# Editing a minibinder against LptC

The target was the LPS export ABC transporter periplasmic protein LptC from Chlorobiales.

Target sequence: MKKTPFALLLLVFSTTFFACSSKDSRPKIQTTYIGDNAPVQETWNAEVTFSDSGRVKAILHIKHSAQYRRRNLDEREIDGGFRVDFYNRQGEFTTVLTAERAKIHPSNDMEAFENVVITSNDSTIVRTDYMKWSHNEQKISSNKFVTITKPNEVLRGYGFESDQNMKHYRIFRASGETTIEDDTK

Starting binder, a 68-residue minibinder: MIIDDDDGKKRAEFKAGDKTIIFELDDNNLYFYVESDDDDDDLDAYSDDDDDALYLNLGDYQFRIKFL

Folding the sequences together gives this model.
Amino acid sequence: MKKTPFALLLLVFSTTFFACSSKDSRPKIQTTYIGDNAPVQETWNAEVTFSDSGRVKAILHIKHSAQYRRRNLDEREIDGGFRVDFYNRQGEFTTVLTAERAKIHPSNDMEAFENVVITSNDSTIVRTDYMKWSHNEQKISSNKFVTITKPNEVLRGYGFESDQNMKHYRIFRASGETTIEDDTK
Amino acid sequence: MIIDDDDGKKRAEFKAGDKTIIFELDDNNLYFYVESDDDDDDLDAYSDDDDDALYLNLGDYQFRIKFL
């Protein structure tokens, strides 16, 4: 049986001089009826470890996160900057992603916004203002300008697709430069 | 394909249909891009971690830049 909203609990405290601790009376939380823009949970300065079969896959460092529930769908928004440290199946650190904001959708698709930087342990750096991870495809993509920088190579384009480990990637409307070794003995 | 050498810089042009891919070599730096007047250039660059090469696709043509 549902209980009464939060606002009614406050009224009950004000008026319960006659029926204090009523067994059946419980106020409903008024925030249940306030619009979908109110968060149901907030977290500050959090560290979240994602594991699979006891192996760490990723460690997420968040300044601020807010969870929203809209028509029984959960959505989480991250702001104030965040970092994700990724590990391969051997437990080795591989990649860091940083950005200013993120969204995690009910579908488990994820979006990162503003100053998205991906840095791998092989010195590859990807920069863009937007990156999406598709849960169903297990791929990352952007429709914004992307720069990929390696020690001897720079690639630029308007659009990017890759597997999530960045072993195979495609850059659209591409241009770039690479340094050619010519005198190595 | 057209190769042009001016003061130690080399330039090659390759026509792929109605678009032209440009390769410019300035000292040890190889530059590549497409010359087109519209926003619909379709030069795609592919990288494969198992292969030390960059693949460039333009129309029906593929160019391979292999790192030695």

All structures and effects on binding were computed, and none was measured by experiment.

## The strand facing target Arg170 and the binder's tail

The first variant carried p.Tyr46Glu, in the binder's fifth strand, where the tyrosine had hydrogen-bonded to target Arg170 and rested against it. The binder with this edit was predicted to outbind the starting design and became the incumbent. Glu46 stayed against Arg170 and formed a salt bridge with it, while binder Asp44 lost its own bridge to that arginine and binder Phe67 left target Thr178. A side chain able to pair with a positive neighbour probably suited this position.

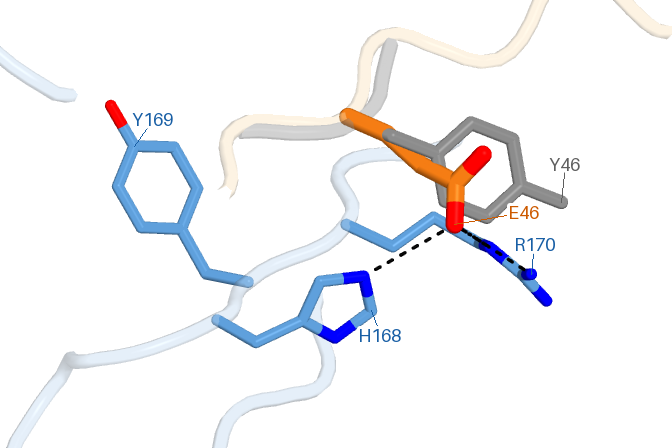
The p.Tyr46Glu edit near target His168, Tyr169 and Arg170, with the old side chain in gray, the new one in orange and target residues in blue. The close-ups each come from a single predicted structure, whose polar contacts are dashed; the description keeps to bonds found in a majority of the models.

The edit p.Phe67Leu lay in the binder's C-terminal loop, where the phenylalanine now had no consistent contact with the target. Applied to the incumbent, it favored predicted binding and was kept. Leu67 settled against target Thr178, and binder Leu25, Ala45 and Glu46 gained packing with target Ile180, Leu155 and His168, respectively. The smaller, more flexible side chain may have fitted this edge better than a rigid ring.

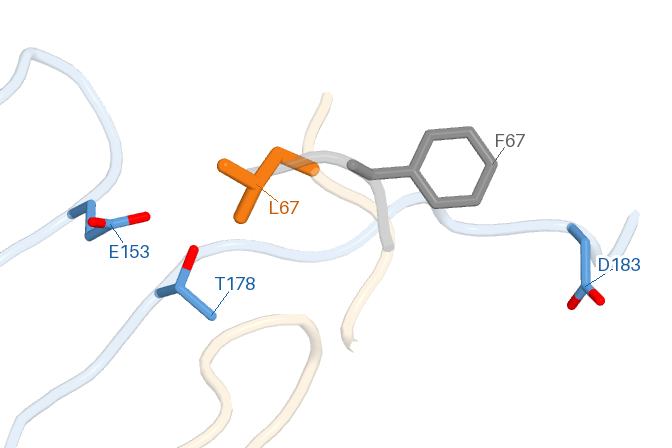
The p.Phe67Leu edit with target Glu153, Thr178 and Asp183.

Back in the fifth strand, p.Ser47Phe replaced a serine that lay against target Tyr169 and shared backbone hydrogen bonding with it. Against the target, this variant performed better than the incumbent in the prediction and replaced it. Phe47 made the same kinds of contact, while binder Ala45 and Glu46 lost touch with target Leu155 and His168. The contacts alone did not explain the gain, although a ring can bury more of a tyrosine's surface than serine can.

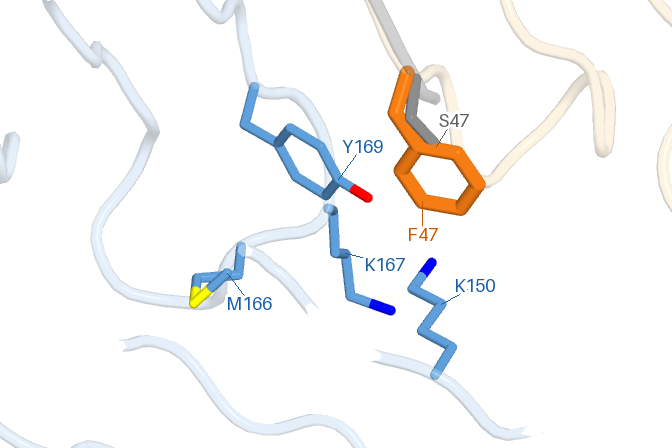
The p.Ser47Phe edit with target Lys150, Met166, Lys167 and Tyr169.

The next variant combined p.Asp44Gly and p.Leu68Val. Binder Asp44, in the fifth strand, had regained its salt bridge to target Arg170 and also lay against Phe172, while the binder's terminal Leu68 covered target Thr179, Ile180 and Glu181. This binder was predicted to underperform the incumbent and was dropped. Gly44 only grazed the target, and Val68 reached target Asn152, Thr179 and Glu181 but missed Ile180. The lost charge pair, glycine's poor strand propensity or the reduced hydrophobic contact could each have been responsible.

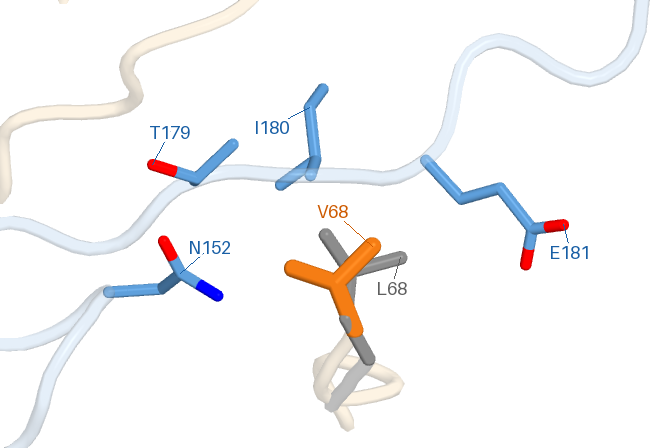
The p.Leu68Val edit with target Asn152, Thr179, Ile180 and Glu181.

## The stretch from target His168 to Glu177

The edits p.Tyr31Phe, p.Leu43Ile and p.Glu46Arg were made together. Binder Tyr31, in the fourth strand, had leaned on target Glu177; loop residue Leu43 had paired with the backbone of target Arg173 and Ala174; and Glu46 had bridged to target Arg170. The combination disfavored modelled binding and was not retained. Phe31 and Ile43 preserved the old contacts, with Ile43 adding packing on target Ala174, but Arg46 sat against target Arg170 without a salt bridge. Placing two positive charges together was the likeliest cost, though it was not tested alone.

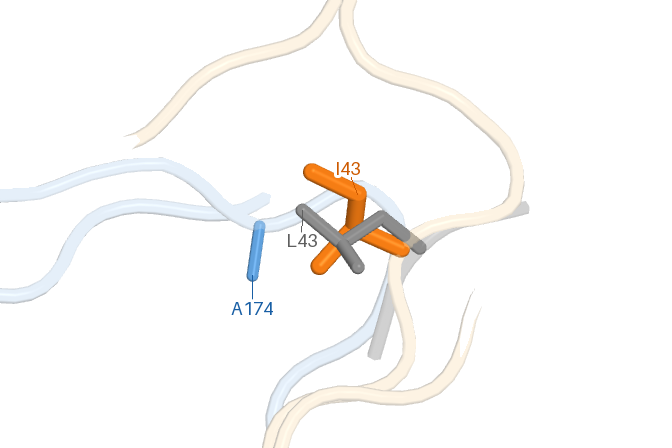
The p.Leu43Ile edit with target Ala174.

On its own, p.Tyr31Leu removed the binder's aromatic ring from beside target Glu177. The variant performed on par with the incumbent in the computation, so Tyr31 stayed. Leucine also lay against Glu177, which suggested that neither the ring nor its hydroxyl was essential there.

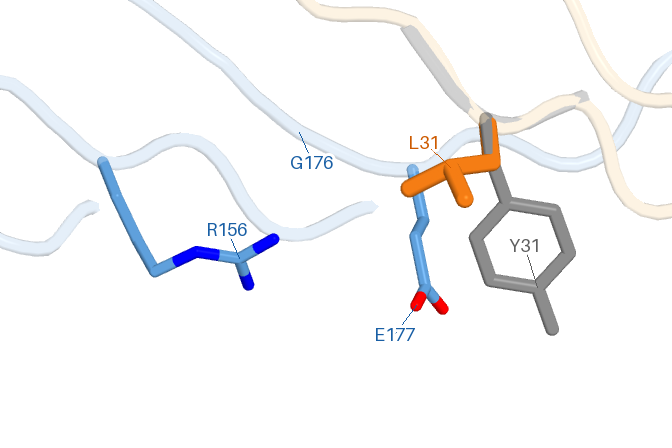
The p.Tyr31Leu edit with target Arg156, Gly176 and Glu177.

The pair p.Asp48Glu and p.Asp50Glu lengthened two acidic side chains at the end of the fifth strand and in the following loop. Binder Asp48 had hydrogen-bonded to target His168 and packed against it, whereas Asp50 had only brushed it. This binder was predicted to underperform the incumbent by a wide margin and was discarded. The complex could not be modelled with confidence, leaving no contacts to explain the drop. Since the charges were unchanged, side-chain length or local backbone shape may have mattered.

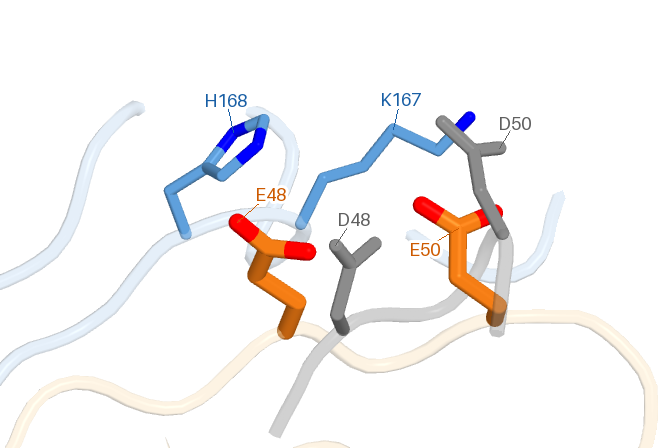
The p.Asp48Glu and p.Asp50Glu edits with target Lys167 and His168.

## The Arg170 patch and the region around target Ile180

Another variant joined p.Asp44Trp to p.Leu68Asn, again changing the binder residue that met target Arg170 and Phe172 and the one that spanned target Thr179 to Glu181. These edits disfavored predicted binding, and the incumbent stood. Trp44 lay against both of the aspartate's partners but could not form a salt bridge, and Asn68 scarcely reached target Glu181. As with the glycine and valine pair, both the charge pair and the Ile180 contact were gone, so their effects could not be separated.

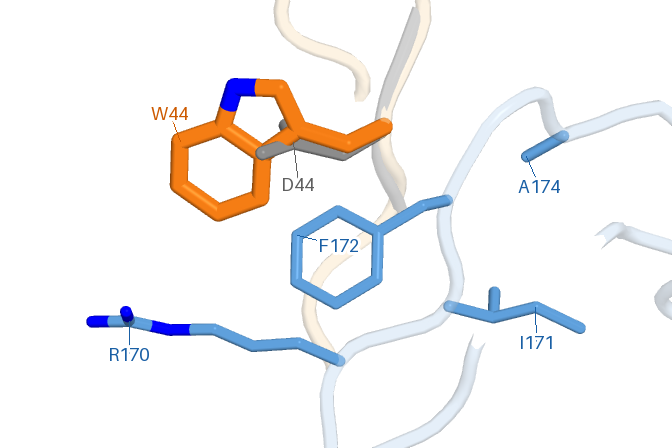
The p.Asp44Trp edit with target Arg170, Ile171, Phe172 and Ala174.

The edits p.Lys66Phe and p.Leu68Glu both lay near the binder's C-terminus. Lys66, in the seventh strand, had only skimmed target Ile180 and Glu181, while Leu68 packed against both and against Thr179. In the model this variant performed worse than the incumbent and was set aside. Phe66 found no stable partner, and Glu68 gave up the leucine's packing while bringing its negative charge near target Glu181. Repulsion was a plausible cause, perhaps compounded by removing the lysine's positive charge.

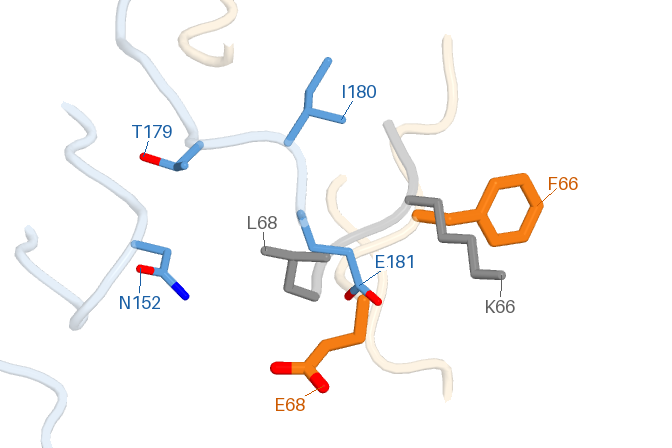
The p.Leu68Glu and p.Lys66Phe edits with target Asn152, Thr179, Ile180 and Glu181.

## Around target Leu155 and along the strand leading to Ile180

The next variant carried p.Asp41Asn and p.Ala45Val. Binder Asp41, in a loop, had rested against target Arg173, and Ala45, in the fifth strand, had paired with the backbone of target Ile171. This binder was predicted to outbind the incumbent, and both edits were carried forward. Asn41 added hydrogen bonding to the backbone of target Arg173 and Ala174, while Val45 kept the strand pairing and nestled against target Leu155, Ile171 and Ala174. Either could have helped, since an amide can donate hydrogen bonds that a carboxylate cannot, and valine suits both strands and hydrophobic patches.

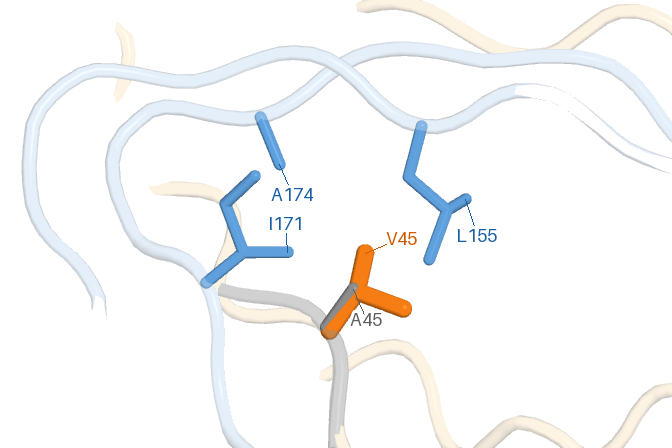
The p.Ala45Val edit with target Leu155, Ile171 and Ala174.

In the fourth strand, p.Asn29His replaced an asparagine that hydrogen-bonded to target Thr179. Applied to the incumbent, the edit was neutral for predicted binding and was not adopted. His29 made only glancing contact with target Thr178 and Thr179, while binder Leu30 gained packing on Thr178. The lost hydrogen bond was apparently either minor or compensated.

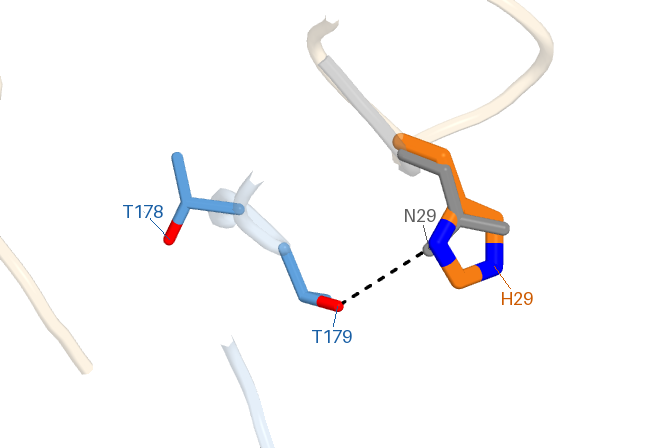
The p.Asn29His edit with target Thr178 and Thr179.

The edits p.Asn28Leu, p.Tyr31Arg and p.Asp52Asn came as a set. Binder Asn28, in a loop, had paired with the backbone of target Ile180; Tyr31 lay against target Glu177; and Asp52, in the sixth strand, had no lasting target contact. The variant performed better than the incumbent in the prediction and took its place with all three edits. Leu28 kept the backbone pairing and added packing on target Ile180 and Asp182, and Arg31 formed a salt bridge with Glu177. Asn52 stayed clear of the target, and binder Asn29 lost its hydrogen bond to target Thr179. The new charge pair and packing were plausible contributors, but no edit was isolated.

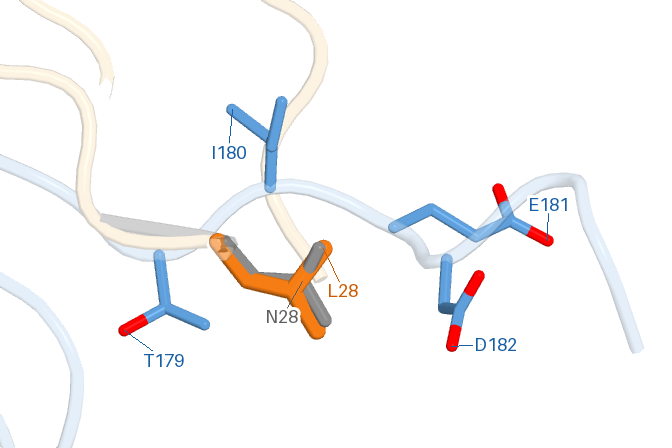
The p.Asn28Leu edit with target Thr179, Ile180, Glu181 and Asp182.

## Outlying positions and the margins of the interface

The edits p.Asp6Glu and p.Leu58His, in the binder's first and sixth strands, changed residues with no regular target contact. This binder was predicted to match the incumbent, which was retained. Neither new side chain engaged the target, which probably explained the lack of effect.

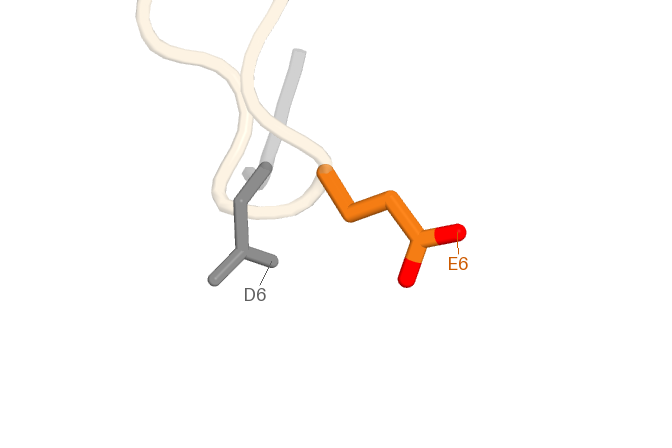
The p.Asp6Glu edit, with no target residue near enough to be drawn.

The following variant paired p.Asn29Asp with p.Leu54Lys. Binder Asn29 now only grazed target Glu177 and Thr178, and Leu54, in the sixth strand, lay against target Leu155. Together the edits strongly disfavored modelled binding and were rejected. Asp29 hydrogen-bonded to target Thr179, while Lys54 still touched Leu155 and bridged to target Glu153, but also came close to target Lys150. Putting a charge against a hydrophobic patch and near a like charge may have outweighed the new polar contacts, though a cost from Asp29 could not be excluded.

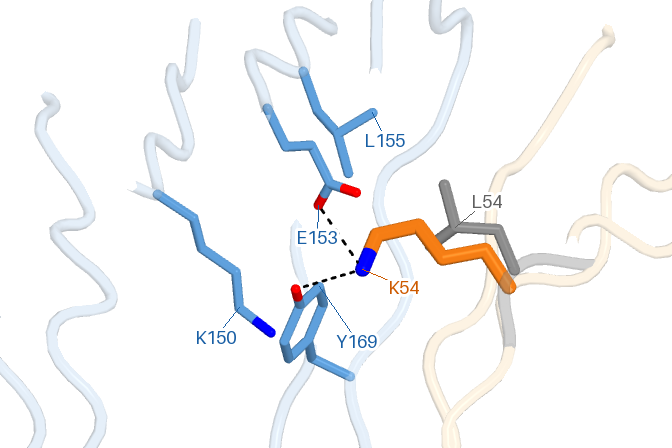
The p.Leu54Lys edit with target Lys150, Glu153, Leu155 and Tyr169.

The edit p.Leu28Asn restored the original residue and came with p.Glu46Gln. Binder Leu28 had packed against target Ile180 and Asp182, while Glu46 by now hydrogen-bonded to target His168 and touched Arg170 without a salt bridge. The variant was computed to perform on par with the incumbent and was not taken up. Asn28 kept the backbone pairing and the Asp182 contact, and Gln46 stayed against Arg170 but left His168. Unless the edits offset each other, neither the leucine nor the glutamate's charge was essential in this background, which pointed tentatively to Arg31 for the gain from its three-edit set.

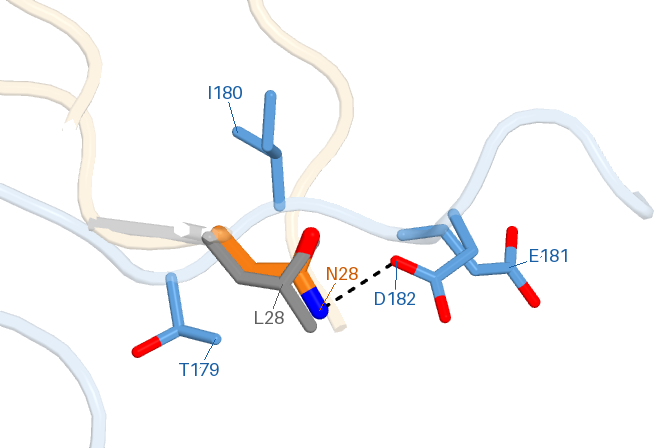
The p.Leu28Asn edit with target Thr179, Ile180, Glu181 and Asp182.

The edits p.Asn29His, p.Ile65Val and p.Leu68Ala were then combined. Binder Asn29 had brushed target Glu177 and Thr178, Ile65 in the seventh strand had brushed Thr178, and Leu68 had covered target Thr179 to Glu181. This binder was predicted to match the incumbent, and the edits were left out. His29 hydrogen-bonded to Glu177, Val65 remained marginal, and Ala68 touched only Thr179, pairing with its backbone. Binder Lys66 also gained backbone pairing with target Glu181. These new bonds may have made up for the leucine's lost packing.

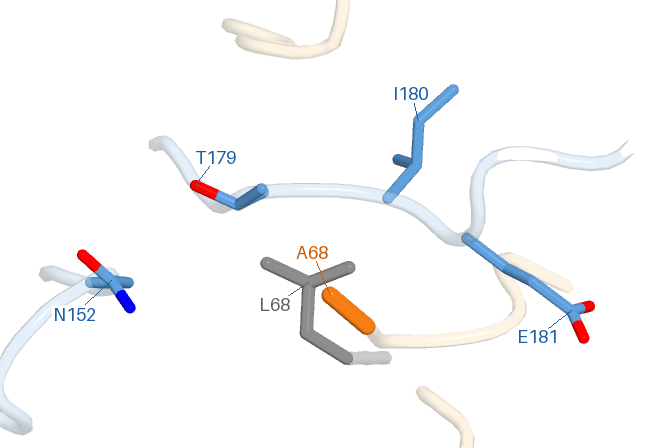
The p.Leu68Ala edit with target Asn152, Thr179, Ile180 and Glu181.

## The complex as a whole

The best design carried p.Asn28Leu, p.Tyr31Arg, p.Asp41Asn, p.Ala45Val, p.Tyr46Glu, p.Ser47Phe, p.Asp52Asn and p.Phe67Leu. It was predicted to bind far better than the starting design, with a confidently modelled interface.

Its sequence: MIIDDDDGKKRAEFKAGDKTIIFELDDLNLRFYVESDDDDNDLDVEFDDDDNALYLNLGDYQFRIKLL

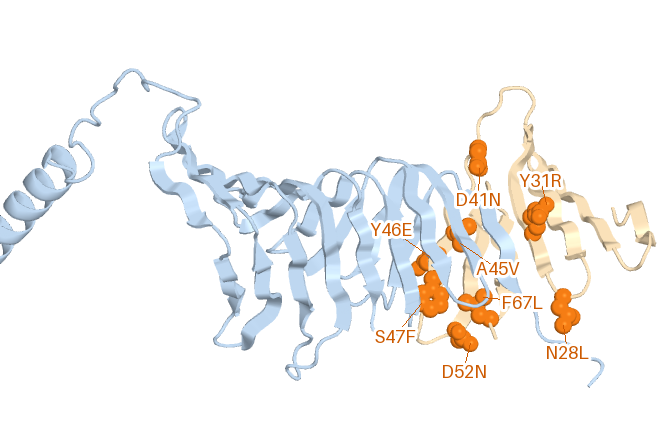
The whole final complex, with the target in pale blue, the binder in pale orange and side chains that differ from the start as orange spheres.

The predictions favored a binder that paired its backbone with two stretches of LptC: binder residues 28, 30 and 32 with target Ile180, Thr178 and Gly176, and binder residues 43, 45, 47 and 49 with the stretch from target Ala174 back to Lys167. Hydrophobic side chains filled in around this pairing. Binder Phe32, Val45 and Leu54 met target Leu155, while Leu25, Leu28, Leu30 and Leu68 gathered at target Ile180. Single edits supported phenylalanine at binder position 47, against target Tyr169, and leucine at 67, against target Thr178.

Among polar contacts, the predictions favored an acid at binder position 44 and glutamate, or possibly glutamine, at 46, both facing target Arg170. With less certainty, they favored arginine at 31 opposite target Glu177 and asparagine at 41 beside the target backbone at Arg173. Binder position 29 tolerated histidine. The changes to avoid, all inferred from combined edits, were a positive charge at binder position 46 or 54, an acid at 68 beside target Glu181, losing Asp44 together with Leu68, and lengthening both Asp48 and Asp50 near target His168.